A lysine on a strand of the bacterial head-tail adaptor protein was the most distinctive residue of the target site: the starting nanobody engaged both its charged side chain and its backbone through CDR3. The nanobody's framework and CDR2 lay against another strand and the loops nearby.

Target sequence: MLRSGDLNKLIDIQAQTKASDSMGGFTTTWTTLAANVAAAIWDATSNERNQANATTLIITHRVRIRYRSIFRSAWRLKFGNRYFSIVSVVNPGEKNEYLDLFCKEAA

Starting nanobody: QVQLVESGGGLVQPGGSLRLSCAASGFTISGYEVGWYRQAPGKQRELVARFLGDDSPYYADSVKGRFTISGDNAKNTVYLQMNSLKPEDTAVYYCNALVDDEDDPGVLEAYWGQGTQVTVSS

A model of the two together, with the target as the first chain:
Amino acid sequence: MLRSGDLNKLIDIQAQTKASDSMGGFTTTWTTLAANVAAAIWDATSNERNQANATTLIITHRVRIRYRSIFRSAWRLKFGNRYFSIVSVVNPGEKNEYLDLFCKEAA
Amino acid sequence: QVQLVESGGGLVQPGGSLRLSCAASGFTISGYEVGWYRQAPGKQRELVARFLGDDSPYYADSVKGRFTISGDNAKNTVYLQMNSLKPEDTAVYYCNALVDDEDDPGVLEAYWGQGTQVTVSS
């Protein structure tokens, strides 16, 4: 069981979705899949930033949430008015206890 | 062609129960994310519950402990069991499916049913 003191931020998990408009085209929106998900949020370490920069990927934050068997890297996180795109999803030690989400915050 | 048809809405007294059904065609629900949203008059549509494959479903705080989402793969149908209904639950309830978009990997196409009215009044 997750300890409450470890996950002390609330985030929303969102997926990008298309819906038909009345003109035969599509509008794209973000649909909330889960709201007020408990999370821990840390700045990316120097090692995480250095590895990402070597591949032209940018990582600004690591976000930890309770394990979910389905989490797609195309989803994003909303933290208040801040948005995080997912660079990678890691299940530490394959223990199914937590997911670590390595993220880039939108500018 | 993805289609979603809701049923099971109606008029019920406070404390009552209803079970909503969403019959799906054009995809298999075990491979997709299906959920329920609701919209009261003059308010924004809000997420109620989502069934994410075999994971624990998400529930909005306002319905936790009262509503249960479940699926029946043989009937390709998702259900929302609503117990201990309150007047605040009065809304049109919409079924939603998120389907992988063939043209844009990483983007989902959203399909909505036409909705079913739930009215809870004393």
């Amino acid at each position: 069981m997750l300890r409450s003191g470890d996950l002390n931020k609330l985030i929303d998990i969102q997926a990008q979705t298309k819906a038909s408009d009345s003109m035969g085209g599509f509008t794209t929106t973000w649909t909330t899949l889960a709201a007020n998900v408990a999370a821990a949020i840390w700045d990316a370490t120097s090692n995480e930033r250095n590895q990402a920069n070597a591949t032209t990927l940018i990582i600004t934050h690591r976000v930890r949430i309770r394990y979910r068997s389905i989490f797609r890297s195309a989803w994003r996180l909303k933290f208040g008015n801040r948005y995080f795109s997912i660079v990678s999803v890691v299940n530490p030690g394959e223990k199914n206890e937590y997911l670590d989400l390595f993220c880039k915050e939108a500018a | 062609q993805v289609q979603l048809v809701e049923s099971g809405g109606g008029l019920v007294q406070p404390g009552g129960s209803l079970r909503l059904s969403c019959a799906a065609s054009g995809f298999t629900i075990s491979g997709y994310e299906v959920g329920w949203y609701r919209q009261a008059p003059g308010k924004q549509r809000e997420l109620v519950a989502r069934f994410l494959g075999d994971d624990s479903p998400y529930y909005a705080d306002s319905v936790k402990g009262r509503f249960t989402i479940s699926g029946d793969n043989a009937k390709n149908t998702v259900y929302l069991q609503m117990n201990s209904l309150k007047p605040e639950d009065t809304a049109v309830y919409y079924c939603n499916a998120l389907v992988d978009d063939e043209d844009d990997p990483g983007v989902l196409e959203a399909y909505w049913g036409q909705g079913t009215q739930v009215t809870v009044s004393s």

All structures, and every gain or loss in binding, were computed and not tested by experiment. Each variant was made by mutating the working design, the best nanobody up to that point, and was compared with it.

## Variant 1: L98I

Binder Leu98, in CDR3, rested against target Thr17. L98I was predicted to bind worse and was dropped. No reliable complex emerged, but branching nearer the backbone may have spoiled the fit.

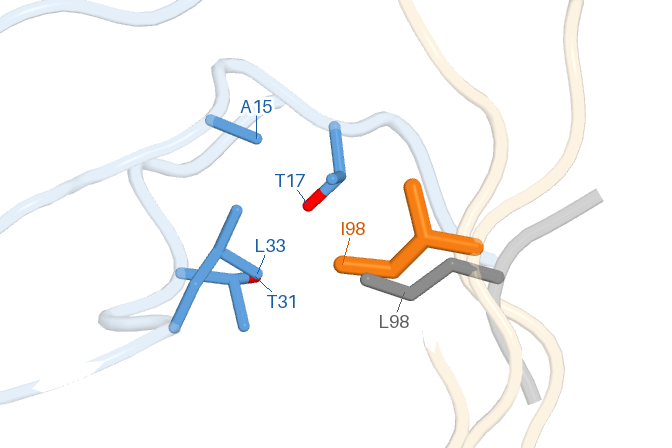
L98I near target Ala15, Thr17, Thr31 and Leu33, with the old side chain gray, the new one orange and target residues blue. Each close-up shows one of several predicted models, with close polar atoms joined by dashes; the text counts only contacts that most of the models share.

## Variant 2: D55I and Y58S

In the binder's CDR2, Asp55 had no stable partner, while Tyr58 lay against target Ala34 and Ala35. Together, D55I and Y58S left predicted binding about the same and were not adopted. The nanobody shifted, bringing Ile55 against target Arg68, while Ser58 made no lasting contact. New CDR3 contacts with target Leu33 and Trp75 may have offset the framework's lost hold on target Thr32 and Leu33.

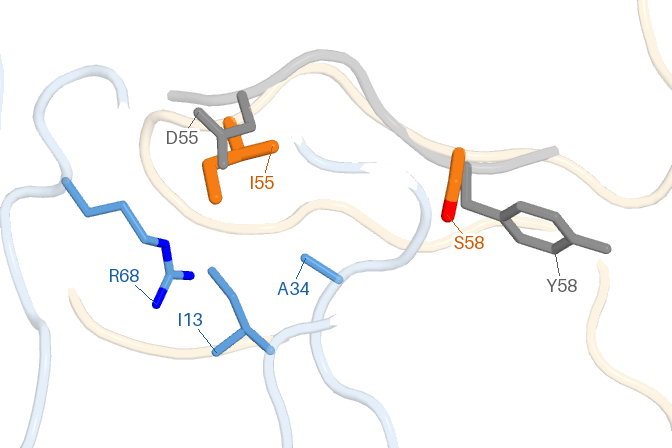
Y58S and D55I with target Ile13, Ala34 and Arg68, the old binder overlaid on the new pose.

## Variant 3: D104E and E109Q

Binder Asp104 formed a salt bridge with target Lys18, and Glu109, also in CDR3, grazed target Lys18 and Phe26. The combination of D104E and E109Q underperformed in silico. It could not be placed with confidence, leaving unclear whether the longer acid or the lost charge mattered.

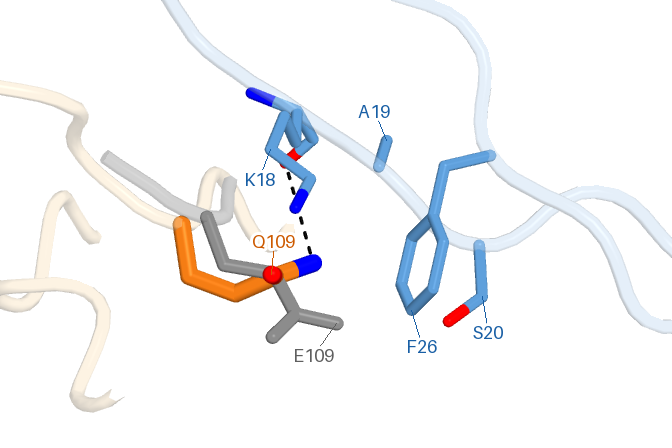
E109Q with target Lys18, Ala19, Ser20 and Phe26.

## Variant 4: R50L

R50L replaced a CDR2 arginine that leaned on target Leu33. The mutation was computed to be unfavorable, and no dependable pose was found. Leucine is a natural partner for another leucine, but here it perhaps lacked arginine's reach.

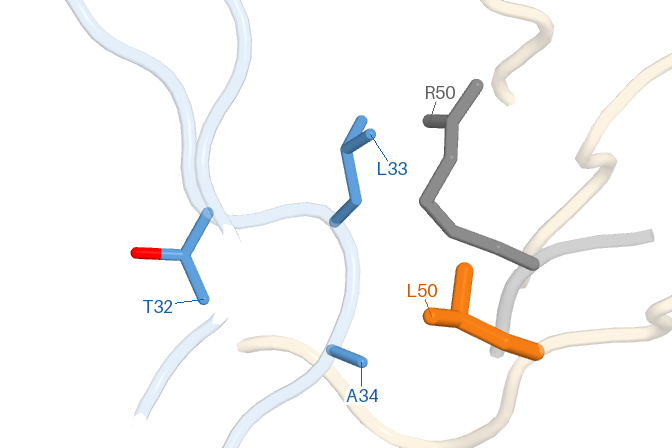
R50L with target Thr32, Leu33 and Ala34.

## Variant 5: R50I

R50I put isoleucine at the same contact with target Leu33. It too was predicted to bind worse, with an uncertain pose. The two results suggested that a shorter, purely nonpolar side chain could not replace the length or charge of binder Arg50.

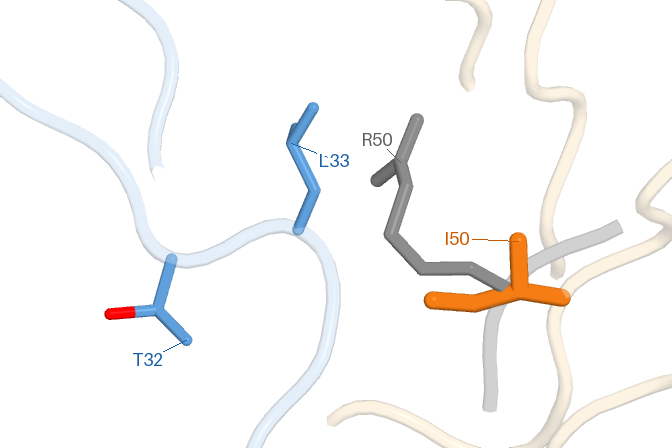
R50I beside target Thr32 and Leu33.

## Variant 6: L108I

The backbone of binder Leu108, in CDR3, was hydrogen-bonded to that of target Gln16 and Lys18. L108I underperformed in silico and gave no trustworthy complex. Isoleucine offers the same backbone groups, so side-chain shape probably mattered, whether for packing or for positioning that backbone.

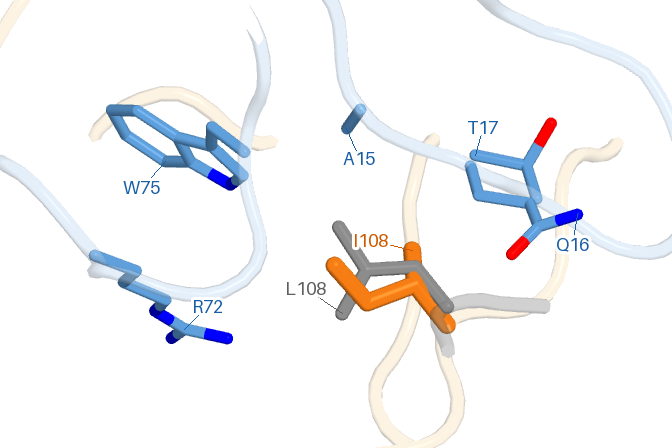
L108I among target Ala15, Gln16, Thr17, Arg72 and Trp75.

## Variant 7: E109L

E109L removed the charge of binder Glu109, which only brushed target Lys18 and Phe26. This variant was predicted to bind better and replaced the starting nanobody as the working design. Leu109 packed against target Lys18. Lysine carries its charge at the end of a hydrocarbon chain, which leucine plausibly covered better than glutamate had.

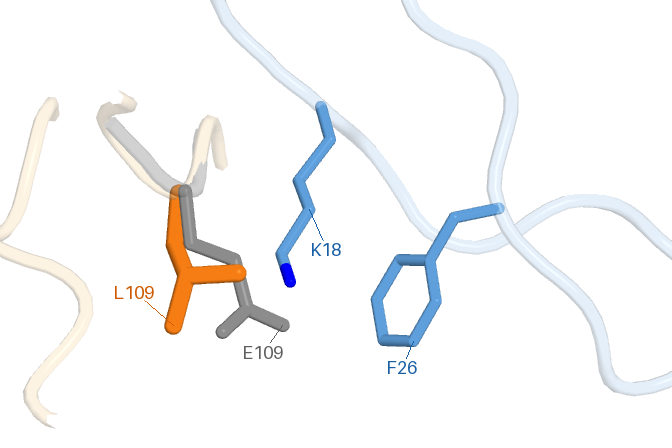
E109L with target Lys18 and Phe26.

## Variant 8: L52F

Binder Leu52, in CDR2, lightly touched target Leu33, Arg68 and Ile70. Enlarging it with L52F was computed to be unfavorable. The ring pressed against target Leu33 and Arg68, and binder Asp55 gained hydrogen bonds to target Ser69, but binder Leu47 left target Thr32. The added bulk may have unsettled the framework's fit.

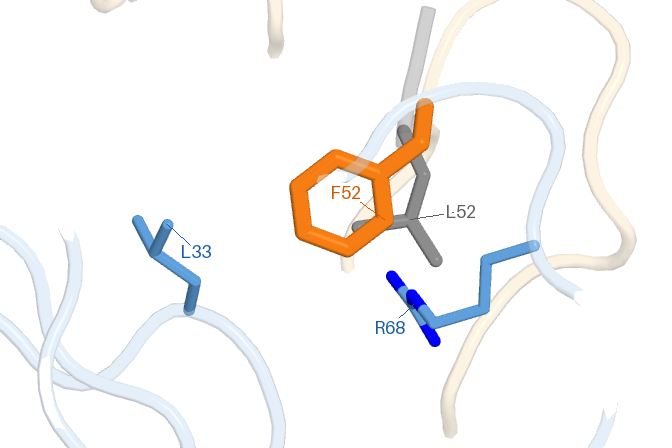
L52F with target Leu33 and Arg68.

## Variant 9: Y58Q

In the working design, binder Tyr58 covered target Ala34 and Ala35 and hydrogen-bonded to the latter's backbone. Y58Q was predicted to bind worse. Gln58 retained only packing against Ala35, and binder Tyr37 and Leu47 lost contacts along target Thr31 and Thr32. These losses apparently outweighed some new CDR3 packing.

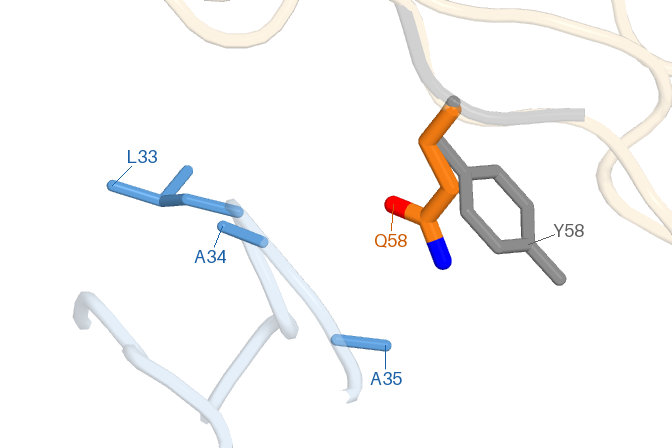
Y58Q with target Leu33, Ala34 and Ala35, the old binder overlaid on the new pose.

## Variant 10: L52I and D101Y

L52I altered the light CDR2 contact with target Leu33, Arg68 and Ile70, and D101Y replaced a CDR3 aspartate salt-bridged to target Lys18. The pair underperformed in silico. Binder Ile52 remained marginal, Tyr101 lay against the lysine, and Leu109 reached target Phe26. Loss of the charge pair was a likely cause, although neither mutation was tested alone.

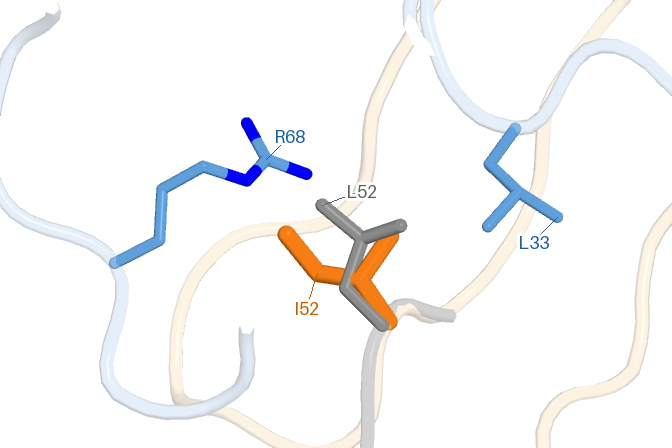
L52I beside target Leu33 and Arg68.

## Variant 11: G53N and Y58K

Binder Gly53 skimmed target Ile70, while Tyr58 held target Ala34 and Ala35. With G53N and Y58K, the nanobody was predicted to bind far worse. Neither new CDR2 residue found a steady partner, and the pose moved, breaking framework contacts with target Thr31 and Thr32. Variant 2 had tolerated a similar rearrangement, so this did not fully explain the decline.

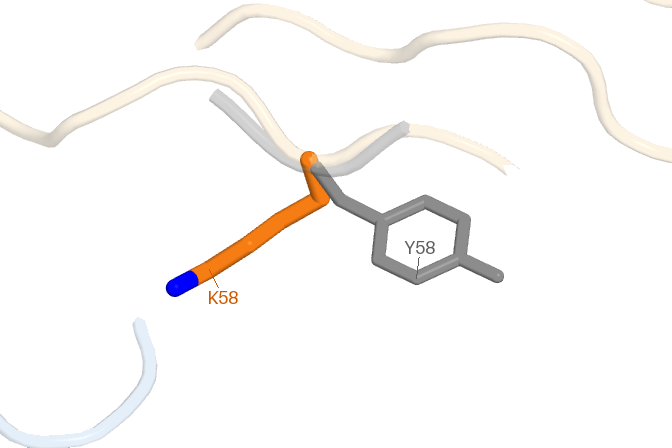
Y58K with the old binder overlaid on the new pose and no target residue near enough to draw.

## Variant 12: Y58T and P105S

Y58T shortened the binder side chain over target Ala34 and Ala35, and P105S replaced a CDR3 proline with no stable target contact. The variant outperformed the working design in silico, and both mutations were carried forward. Thr58 kept the Ala34 contact, while Ser105 stayed unengaged. Binder Leu52 settled onto target Leu33 and Trp75, and binder Asp55 hydrogen-bonded to target Ser69, although binder Leu47 lost Leu33. Threonine may have let CDR2 sit closer, or serine may have relaxed CDR3; their effects could not be separated.

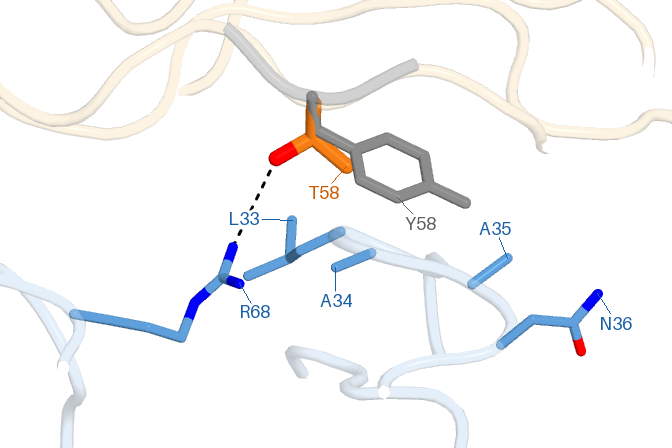
Y58T with target Leu33, Ala34, Ala35, Asn36 and Arg68.

## Variant 13: L98F

Binder Leu98 now made only glancing contact with target Thr17 and Leu33. L98F was computed to be strongly unfavorable. Phe98 packed against target Thr17, Thr31 and Leu33, but binder Leu52 came away from target Leu33 and Trp75. The ring seemed to act as a wedge, gaining contact at CDR2's expense.

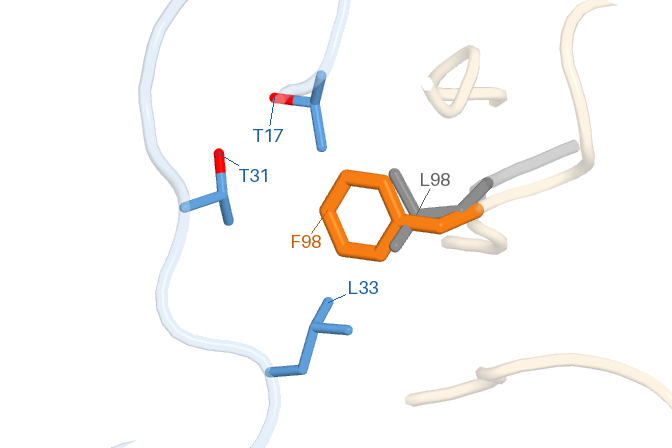
L98F with target Thr17, Thr31 and Leu33.

## Variant 14: D54E and T58V

In CDR2, Asp54 grazed target Ser69 and Ile70, and Thr58 sat on target Ala34. D54E with T58V underperformed in silico. The contacts were essentially unchanged and did not explain the result, which could reflect the longer acid or the missing threonine hydroxyl.

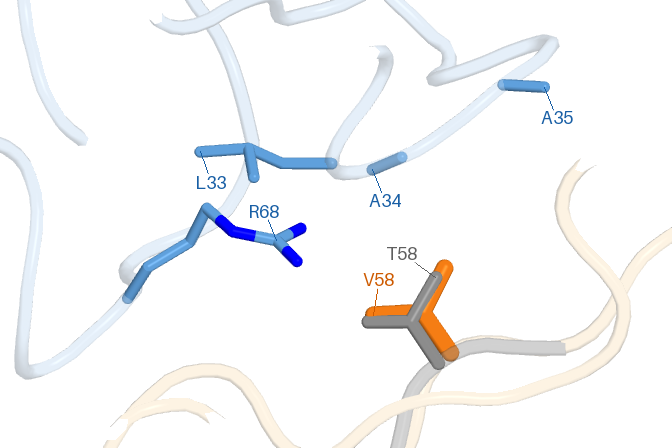
T58V with target Leu33, Ala34, Ala35 and Arg68.

## Variant 15: D100E and D104Q

Binder Asp100, in CDR3, formed a salt bridge with target Arg72, whereas Asp104 by now scarcely reached target Lys18. Combining D100E and D104Q gave a nanobody predicted to bind much worse. Glu100 kept the bridge and Gln104 stayed peripheral, but binder Leu52, Asp101 and Val107 lost packing against target Trp75, Lys18 and Thr17, respectively. Accommodating longer side chains may have distorted the loop.

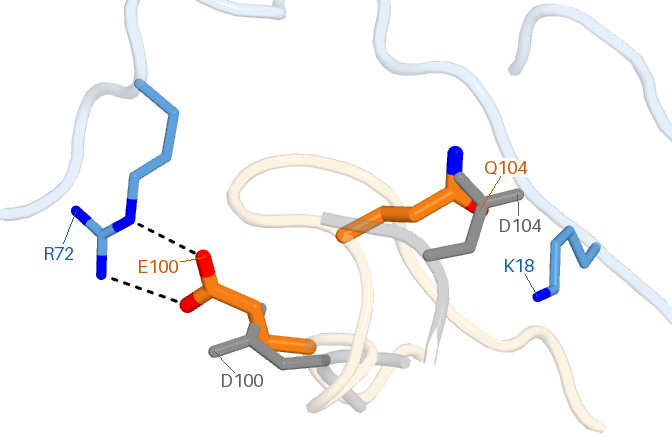
D100E and D104Q with target Lys18 and Arg72.

## Variant 16: L98D

L98D introduced a charge where binder Leu98 lightly met target Thr17 and Leu33. It underperformed badly in silico, and no convincing pose was obtained. Shielding a carboxylate from water there would probably be costly. Alongside L98I and L98F, this suggested a preference for both the shape and the nonpolar character of leucine.

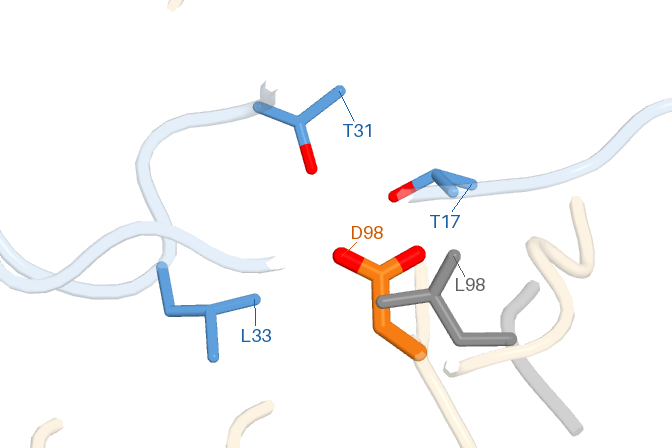
L98D near target Thr17, Thr31 and Leu33.

## Variant 17: D100K and V107A

D100K reversed the charge paired with target Arg72, and V107A trimmed a CDR3 valine lying along target Gln16, Thr17 and Lys18. The combination was computed to be unfavorable. Binder Lys100 sat close to the positive arginine, and Ala107 touched only target Lys18. Repulsion and reduced packing could each have contributed, despite a restored salt bridge from binder Asp104 to Lys18.

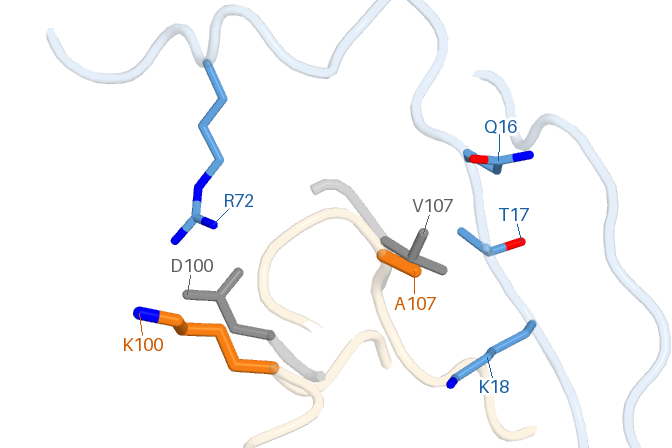
V107A and D100K with target Gln16, Thr17, Lys18 and Arg72.

## Variant 18: T58W and V107T

T58W enlarged the binder residue on target Ala34, while V107T put a hydroxyl into the contact spanning target Gln16 to Lys18. Predicted binding was far worse, and the complex could not be modelled reliably. Crowding by tryptophan and the added polarity of threonine were both possible causes.

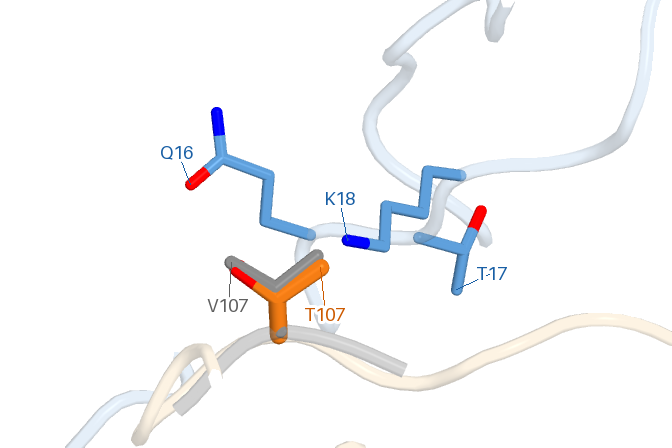
V107T with target Gln16, Thr17 and Lys18.

## Variant 19: G106D

Binder Gly106, in CDR3, made faint contact with target Gln16 and Ala74. G106D was predicted to bind better and was kept. Asp106 packed against target Ala74, while binder Leu108 lost its contact with target Ala15. A side chain may have filled unused space or restrained the loop; no new salt bridge appeared.

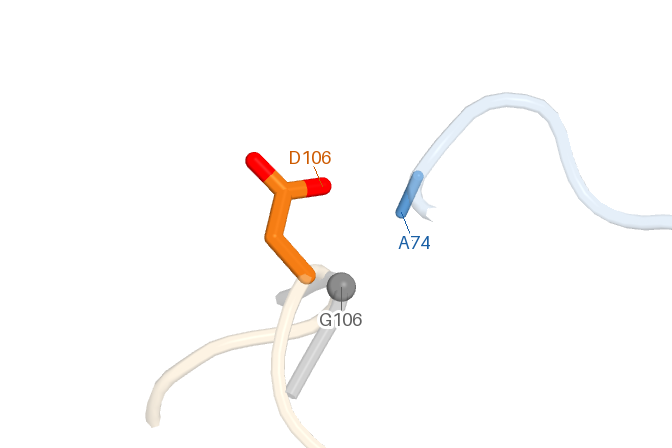
G106D beside target Ala74.

## The final design and the target's preferences

Variant 19, carrying Y58T, P105S, G106D and E109L, was the best design overall. It was predicted to bind far better than the starting nanobody, with an interface modelled at moderate confidence.

Final nanobody: QVQLVESGGGLVQPGGSLRLSCAASGFTISGYEVGWYRQAPGKQRELVARFLGDDSPTYADSVKGRFTISGDNAKNTVYLQMNSLKPEDTAVYYCNALVDDEDDSDVLLAYWGQGTQVTVSS

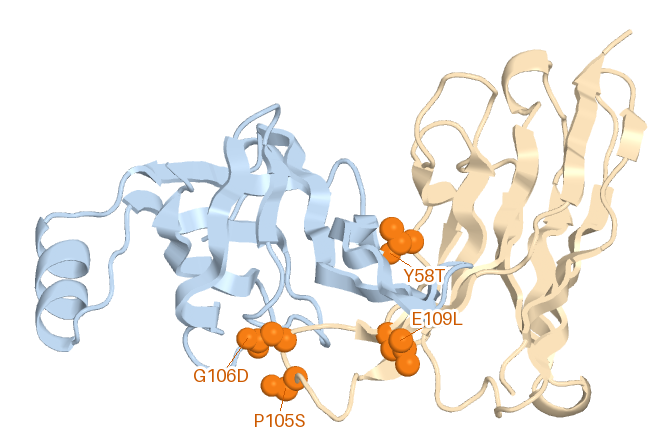
The final complex, with the target pale blue, the binder pale orange and side chains that differ from the start as orange spheres.

The predictions favored a CDR3 that followed the target strand from Gln16 to Lys18, with backbone hydrogen bonds from binder Leu108 and Ala110 and nonpolar packing from Val107 and Leu109, the latter also reaching target Phe26. Short acids suited the target's positive charges, with binder Asp101 on Lys18 and binder Asp100 on Arg72. At binder position 106, facing target Ala74, aspartate was preferred to glycine.

Across the rest of the site, the preferred binder kept Tyr37 on target Thr31 and Thr32, Leu47 on target Ala34, Asp61 on target Asn36, and Arg50 and Leu52 on target Leu33, with Leu52 also meeting target Trp75. Threonine at binder position 58 was favored in combination with Ser105.

The calculations argued against isoleucine, phenylalanine or aspartate in place of binder Leu98, shorter nonpolar residues at position 50, phenylalanine at 52, glutamine at 58 and isoleucine at 108. Paired mutations cautioned, less directly, against altering binder Asp100, Asp101 or Val107. Larger side chains that gained local contacts while loosening others lowered predicted binding.